# Shaping a minibinder for an Entamoeba tRNA-intron lyase

A phenylalanine sits in the middle of this binding site, with a lysine beside it and hydrophobic patches nearby. It belongs to the target, an Entamoeba tRNA-intron lyase, which an 81-residue minibinder meets with its first and third helices. All structures and binding effects here are computed predictions, not laboratory measurements.

Target sequence: MSDGDEFITIHNPIYIYQKYGIGKSLFKQKGIDKDEPISIITKIEYVYLNELNEINKEDYRTIVLNEKEKMKYQLYCELKKKGLFIKDGFKYGCDFVVYKNHPQYCHSSYGVILMNIHQSLINNELIGLCRLLHNVKKHLLLCNYDNSFITMKEINWVSMENK

Starting binder: SNLTPADTRAMVARLLEEIRDIRGELEGNIRRANPRDRRKLQRLLRQLNAREAELRRGGADLRAVIRAIRRIARQFILTIA

Folding the sequences together gives this model.
Amino acid sequence: MSDGDEFITIHNPIYIYQKYGIGKSLFKQKGIDKDEPISIITKIEYVYLNELNEINKEDYRTIVLNEKEKMKYQLYCELKKKGLFIKDGFKYGCDFVVYKNHPQYCHSSYGVILMNIHQSLINNELIGLCRLLHNVKKHLLLCNYDNSFITMKEINWVSMENK
Amino acid sequence: SNLTPADTRAMVARLLEEIRDIRGELEGNIRRANPRDRRKLQRLLRQLNAREAELRRGGADLRAVIRAIRRIARQFILTIA
């Protein structure tokens, strides 16, 4: 299982965060210039940055994505193509959280689930997720991968309660 | 592969930030919950606090902590459904 078991270190976290909203130097001490700052990013974020030639030589690693991770990566790329900023959805039980603008200036708007990579979700799981996201002023995006095409459906708390 | 001491510190700090955010949501839901759900949520909060303590002591198995936090977040969602 690859749900965050492997993390990648990068040594240019200020630039990467400013440009892409990936990572964050929260772990940075005073003395940025004294110690090389580092950031921890996910495999998906690494692969994305590597395809853009943004990974420094010192950070280079061989990364292999399994089939579920490849589908998750395609969703990541589709969201990036829409001009969105994306972070790991770890704390919300989501695959991603999505920001309409740079995370420095806004809160995330959506928790995102790629249905294909999870065993069958039951209605109670979806209700609980919508409730949790609603409490933090977010909506749920349900995404499906079908023959290289991704569809997205926005679900909000009002819809779940009315059912 | 083994993390350097700097990598380990960065990972611990990230995990502590995630724990803080989950704790805030758990505590809010505990206050609003019926007695049955409250007991379940309180158990999850205790598990989360134990993982935080483990991280702060040093030498924690970071992969095990990540799995535990993910499980806690999942069970939280199922409880408040």
């Amino acid at each position: 299982m690859s749900d965050g078991d492997e993390f990648i270190t990068i040594h240019n976290p200020i630039y990467i965060y400013q440009k892409y909203g990936i990572g964050k130097s929260l772990f940075k001490q005073k003395g940025i210039d004294k110690d090389e700052p580092i950031s921890i990013i996910t495999k998906i974020e690494y692969v994305y940055l590597n395809e853009l030639n943004e990974i420094n030589k010192e950070d280079y690693r061989t990364i292999v994505l399994n089939e579920k991770e490849k589908m998750k990566y395609q969703l990541y790329c589709e969201l990036k193509k829409k001009g969105l900023f994306i972070k790991d959805g770890f704390k919300y039980g989501c695959d991603f959280v999505v920001y309409k603008n740079h995370p420095q200036y806004c809160h995330s708007s959506y928790g995102v689930i790629l249905m294909n990579i999870h065993q069958s979700l039951i209605n109670n799981e979806l209700i609980g997720l919508c409730r949790l996201l609603h409490n933090v002023k977010k909506h749920l995006l349900l995404c499906n991968y079908d023959n290289s095409f991704i569809t997205m459906k926005e679900i909000n708390w009002v819809s779940m309660e009315n059912k | 592969s083994n993390l350097t001491p700097a990598d380990t510190r960065a990972m611990v700090a990230r995990l502590l930030e995630e724990i803080r955010d989950i704790r805030g949501e758990l505590e809010g839901n505990i206050r609003r919950a019926n007695p049955r759900d409250r007991r379940k949520l309180q158990r999850l909060l205790r598990q989360l606090n134990a993982r935080e303590a483990e991280l702060r002591r040093g030498g924690a198995d970071l992969r095990a902590v990540i799995r535990a936090i993910r499980r806690i977040a999942r069970q939280f969602i199922l409880t408040i459904a």

Each mutant is made from, and compared with, the best binder so far, called the template.

## p.Asp7Glu

With p.Asp7Glu, predicted affinity rises sharply. Both acids at this first-helix position hydrogen-bond to target Thr9, but glutamate also reaches target Ile38, which binder Ala10 stops touching. The extra methylene may fit these target strands better, though the contacts change little for so large a gain. Glu7 enters the template.

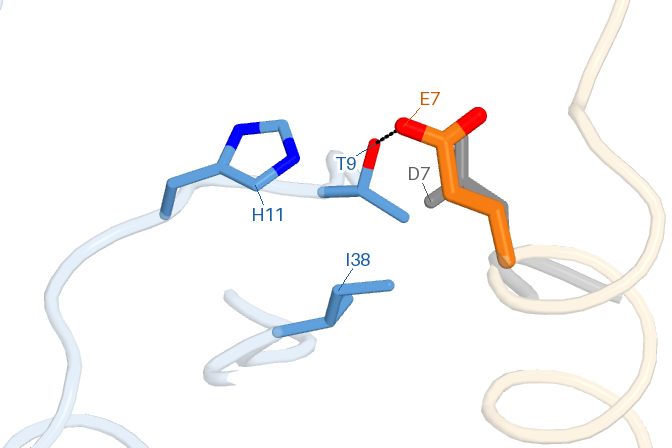
The p.Asp7Glu site, with the old side chain in gray, the new in orange, and target Thr9, His11 and Ile38 in blue. Here and below, any dashes link polar atoms that lie close in one sampled model; some don't hold up in repeat predictions, and the text doesn't count them.

## p.Arg14Pro/p.Glu18Arg/p.Ile22Val

The combination p.Arg14Pro/p.Glu18Arg/p.Ile22Val makes predicted affinity fall steeply. In the template, these residues touch target Phe7, Phe90 and Lys91, and Arg14 pairs with target Asp88. The mutant cannot be placed reliably, so its contacts are unknown. Proline probably disrupts the first helix, and arginine may repel target Lys91, but their effects cannot be separated. The template stands.

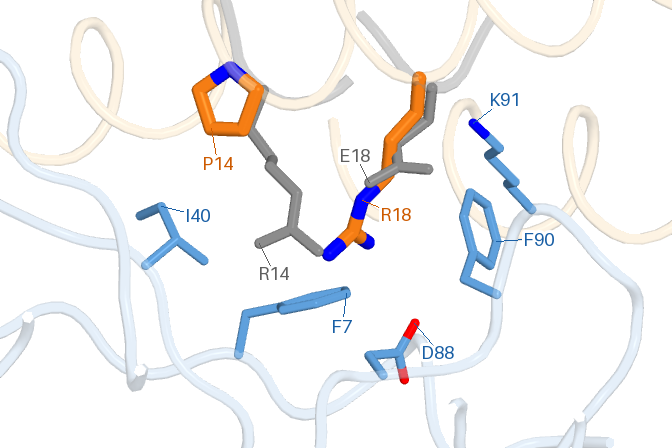
Mutations p.Arg14Pro/p.Glu18Arg with target Phe7, Ile40, Asp88, Phe90 and Lys91.

## p.Asp21Glu

After p.Asp21Glu, predicted affinity falls. Either acid forms a salt bridge with target Lys91, but binder Glu18 loses its contact with that lysine in the mutant. The longer side chain may displace a partner that several binder residues share. Asp21 stays.

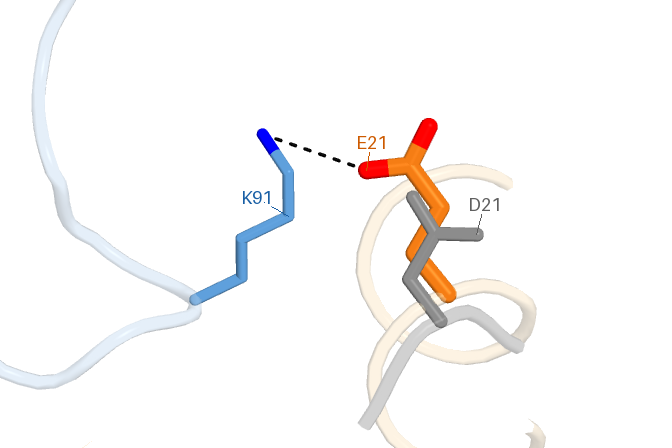
Mutation p.Asp21Glu beside target Lys91.

## p.Arg14Phe

For p.Arg14Phe, predicted affinity rises. The salt bridge to target Asp88 goes, while the ring keeps the contact with target Phe7 and adds Ile40, suggesting that this hydrophobic patch prefers an aromatic partner. Salt bridges also appear from binder Glu18 to target Lys91 and from binder Arg63 to target Asp5. Phe14 is carried forward.

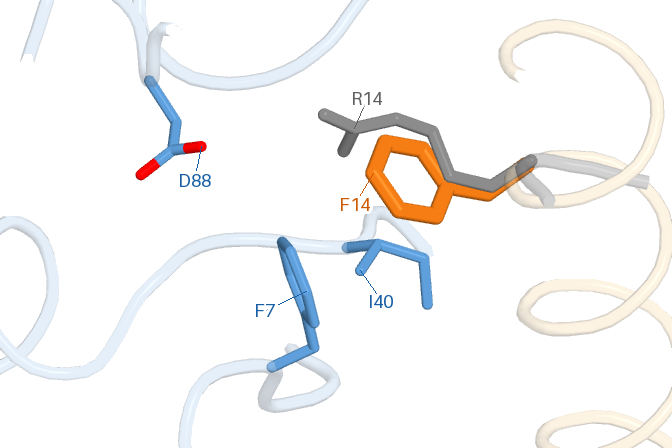
Mutation p.Arg14Phe with target Phe7, Ile40 and Asp88.

## p.Arg70Ala

In the third helix, p.Arg70Ala leaves predicted affinity about level. Arginine pairs with target Glu6 and leans on Phe90, whereas alanine touches target Asp3. Binder Arg63 also loses its salt bridge, so these charge pairs with the target's N-terminal loop seem to add little overall. The template keeps Arg70.

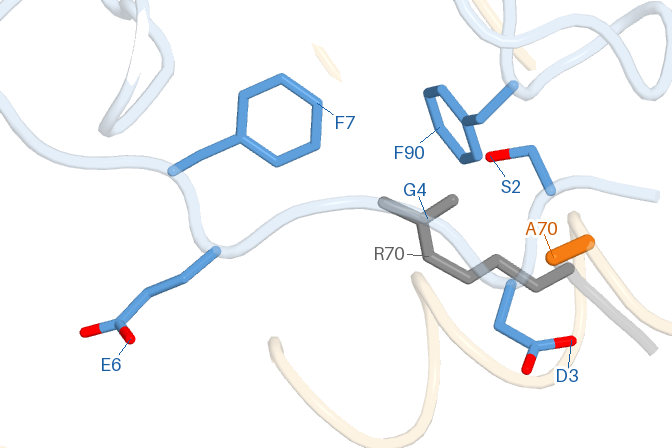
Mutation p.Arg70Ala with target Asp3, Glu6, Phe90 and their neighbors.

## p.Glu17Tyr/p.Asp21Gln/p.Ile80Glu

When p.Glu17Tyr/p.Asp21Gln/p.Ile80Glu is introduced, predicted affinity falls. Positions 17 and 21 lose their salt bridges to target Lys24 and Lys91. Glu80 retains the backbone hydrogen bond to target Arg131, but rests on target Gly128 instead of Arg131 and Leu132. Lost charge pairing and poorer hydrophobic cover could both contribute. None of the three is kept.

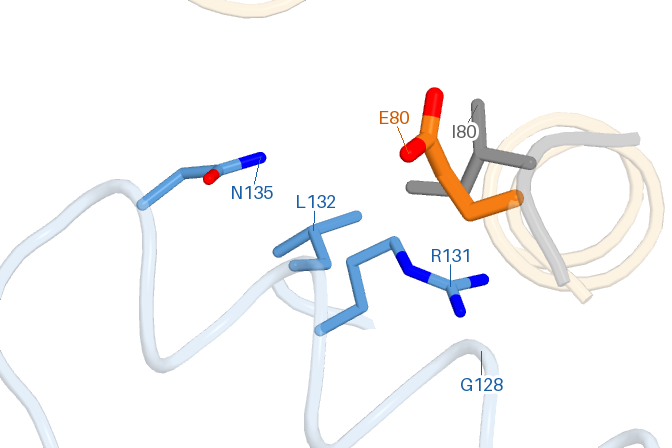
Mutation p.Ile80Glu with target Gly128, Arg131, Leu132 and Asn135.

## p.Glu7Gln/p.Asn29Tyr/p.Arg63His

With p.Glu7Gln/p.Asn29Tyr/p.Arg63His, predicted affinity holds steady. Gln7 preserves glutamate's contacts with target Thr9 and Ile38, hinting that reach and hydrogen bonding matter more than charge. Tyr29 gains a hydrogen bond to the backbone of target Arg131, while His63 trades the salt bridge with target Asp5 for a hydrogen bond. Gains and losses may cancel, and the template is unchanged.

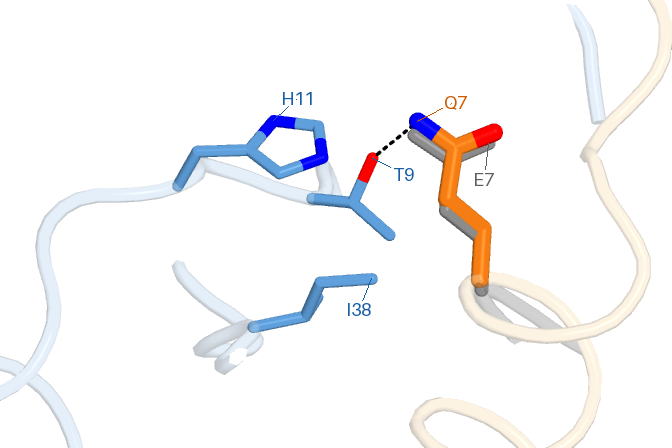
Mutation p.Glu7Gln with target Thr9, His11 and Ile38.

## p.Arg67Asn/p.Arg70Met/p.Ala81Tyr

In the p.Arg67Asn/p.Arg70Met/p.Ala81Tyr mutant, predicted affinity falls. Position 67 has little contact to lose. Met70 stays against target Phe90 without the bridge to Glu6, and Tyr81 touches target Glu125 as well as Asn124. Since p.Arg70Ala loses the same bridge at no clear cost, the contacts do not explain the decline. The mutant is set aside.

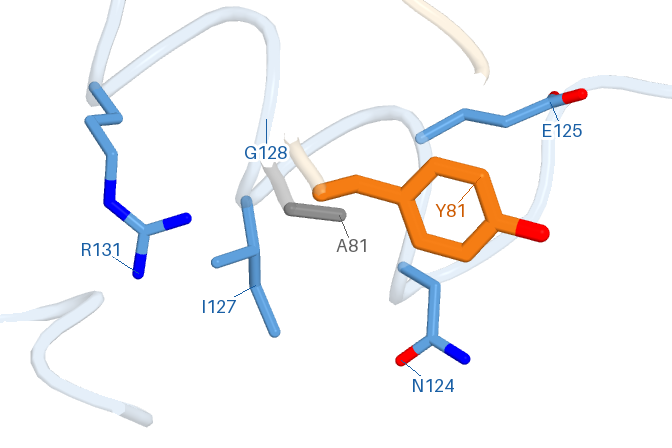
Mutation p.Ala81Tyr with target Asn124, Glu125, Ile127, Gly128 and Arg131.

## p.Ala73Ile

The single change p.Ala73Ile makes predicted affinity rise. Alanine has no lasting contact here, while isoleucine reaches target Lys91, plausibly filling space along the lysine's hydrocarbon stem. The gain comes even though binder Glu18 loses its salt bridge to that lysine. Ile73 joins the template.

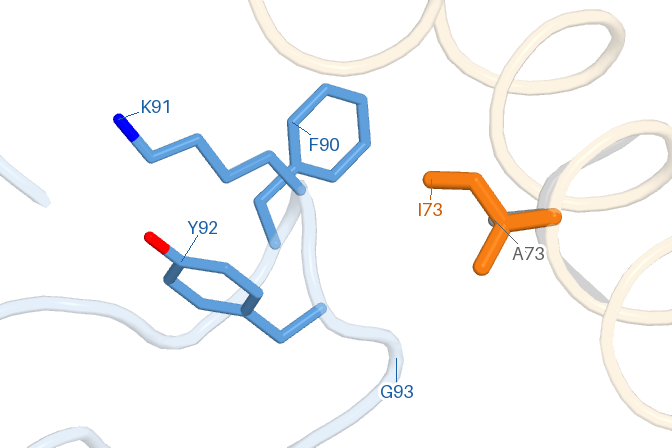
Mutation p.Ala73Ile with target Phe90, Lys91, Tyr92 and Gly93.

## p.Ile66Val/p.Ile73Val/p.Ala81Ser

For p.Ile66Val/p.Ile73Val/p.Ala81Ser, predicted affinity hardly moves. Val66 still meets target Phe7 and Phe90, but Val73 only grazes the region around target Lys91. Ser81 adds a backbone hydrogen bond to target Arg131, which might offset the looser packing. The template stays as it is.

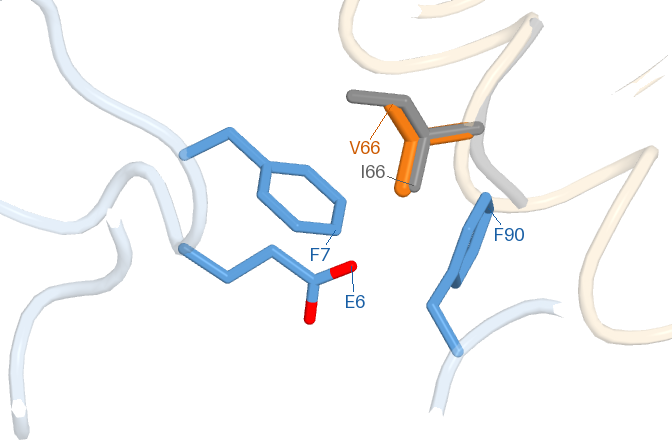
Mutation p.Ile66Val with target Glu6, Phe7 and Phe90.

## p.Ala81Trp

At the binder's tip, p.Ala81Trp leaves predicted affinity essentially unchanged. Tryptophan keeps the contact with target Asn124, reaches Ile127 and gains a backbone hydrogen bond to Arg131. A terminal residue may be too mobile to profit from them. Ala81 remains.

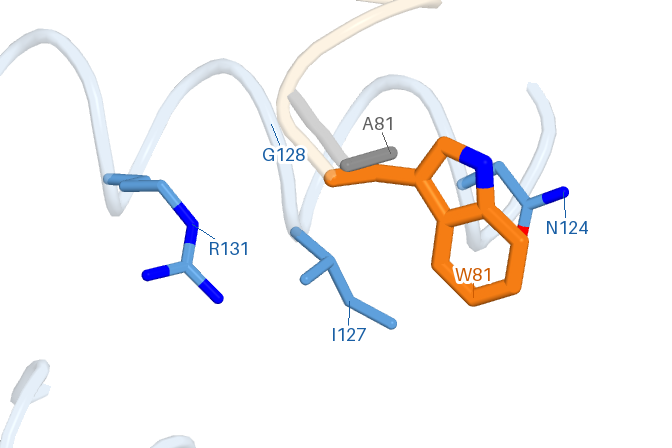
Mutation p.Ala81Trp with target Asn124, Ile127, Gly128 and Arg131.

## p.Arg20Tyr

After p.Arg20Tyr, predicted affinity is much the same. The mutation removes a positive charge near target Lys30, but tyrosine finds no stable partner. Any repulsion there is probably weak, and the template retains arginine.

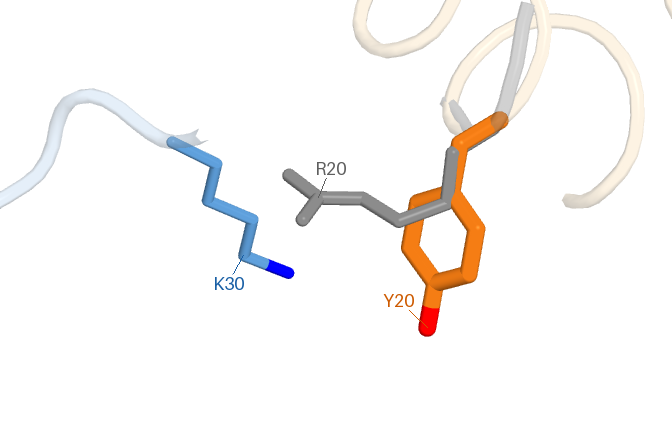
Mutation p.Arg20Tyr near target Lys30.

## p.Ile77Thr

With p.Ile77Thr, predicted affinity stays flat. Threonine holds on to target Gly128 and Leu129 but lets go of Glu125 and Leu132. Binder Arg74, Leu78 and Ala81 gain contacts along the same target helix, perhaps compensating. Ile77 is retained.

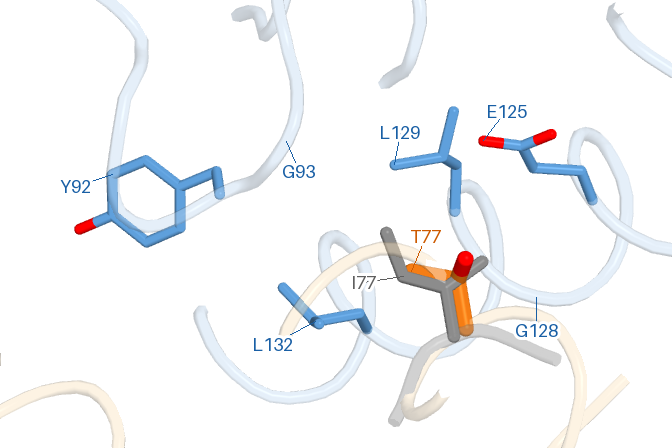
Mutation p.Ile77Thr with target Glu125, Gly128, Leu129, Leu132 and their neighbors.

## p.Ala6Met

The p.Ala6Met mutant shows no real shift in predicted affinity. Methionine settles against target Ile38, which alanine only brushes, while binder Glu7 loses a contact with target His11. This looks like an even trade at the interface's edge, and it is not adopted.

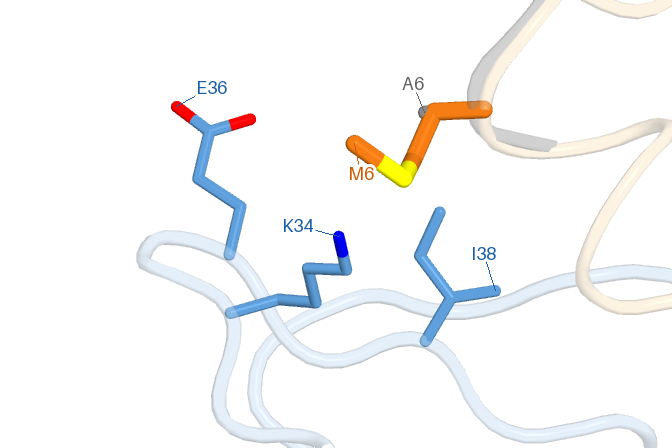
Mutation p.Ala6Met with target Lys34, Glu36 and Ile38.

## p.Glu7Leu/p.Ala13Ser/p.Ile77Met

Under p.Glu7Leu/p.Ala13Ser/p.Ile77Met, predicted affinity falls. Leu7 cannot keep the hydrogen bond to target Thr9, and binder Ala10 and Phe14 lose target Ile38 and Ile40, respectively. Ser13 has no regular partner, and Met77 sheds the same contacts as the tolerated threonine. Position 7 is thus the likeliest cause, although this mutant does not isolate it. The template stands.

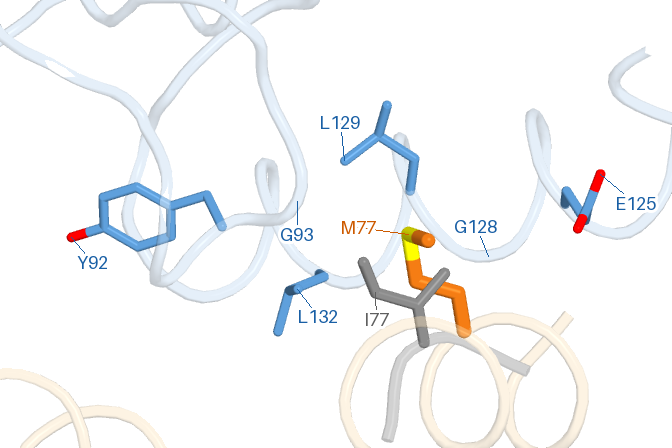
Mutation p.Ile77Met with target Glu125, Gly128, Leu129, Leu132 and their neighbors.

## p.Glu18Gln/p.Glu25Ile/p.Arg70Ala

With p.Glu18Gln/p.Glu25Ile/p.Arg70Ala, predicted affinity rises. Gln18 stays on target Lys91 but leaves Phe90. Ile25 keeps target Val136 and exchanges Leu132 for Tyr92, while binder Asn29 gains a hydrogen bond to target Asn135. Ala70 touches target Phe90 without the bridge to Glu6.

Because p.Arg70Ala alone is neutral on an earlier template, the benefit may come from the other two, which remove charges from beside hydrophobic target residues. All three are carried forward.

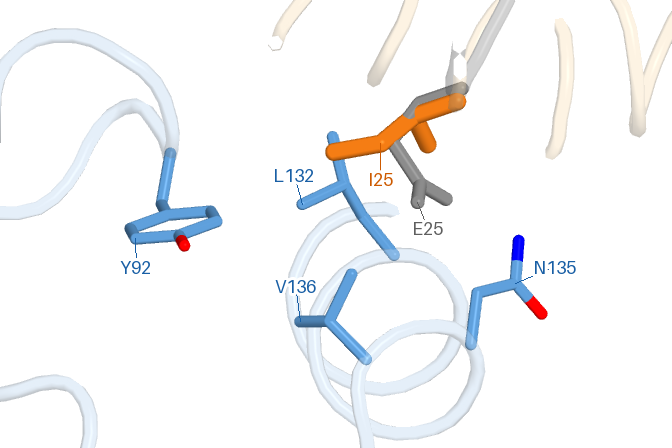
Mutation p.Glu25Ile with target Tyr92, Leu132, Asn135 and Val136.

## What this target wants from a binder

The best design of the series carries p.Asp7Glu/p.Arg14Phe/p.Glu18Gln/p.Glu25Ile/p.Arg70Ala/p.Ala73Ile. Its interface is modelled with confidence, and its predicted affinity is far above the starting binder's.

Final binder: SNLTPAETRAMVAFLLEQIRDIRGILEGNIRRANPRDRRKLQRLLRQLNAREAELRRGGADLRAVIRAIARIIRQFILTIA

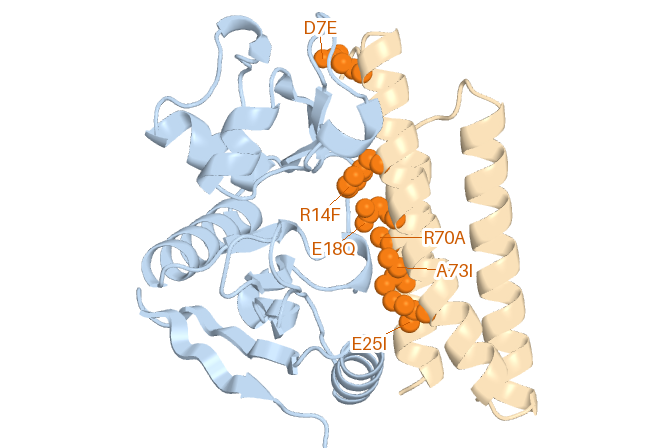
The final complex, with the target in pale blue, the binder in pale orange, and side chains that differ from the start as orange spheres.

Along the binder's first helix, the predictions favor a hydrogen-bonding side chain of glutamate's length at position 7, facing target Thr9, and hydrophobic Met11 and Phe14 over target Phe7 and Ile40. Target Lys91 is best served by a short acid at binder position 21, with Gln18, Ile22 and the third helix's Ile73 around it. Isoleucine at 25, against target Tyr92 and Val136, is favored as part of a combination.

On the third helix, the preferred design covers target Phe90 with Ile66, Ile69 and Ala70, and target Leu132 with Phe76, Ile77 and Ile80. Position 70 needs no salt bridge, position 77 tolerates threonine, and extra bulk at 6 or 81 brings no predicted gain.

The predictions argue against lengthening binder Asp21. Less directly, since the evidence comes from combined mutations, they also disfavor proline within the first helix, a purely hydrophobic residue at 7, an acid at 80, and losing the salt bridges to target Lys24 and Lys91.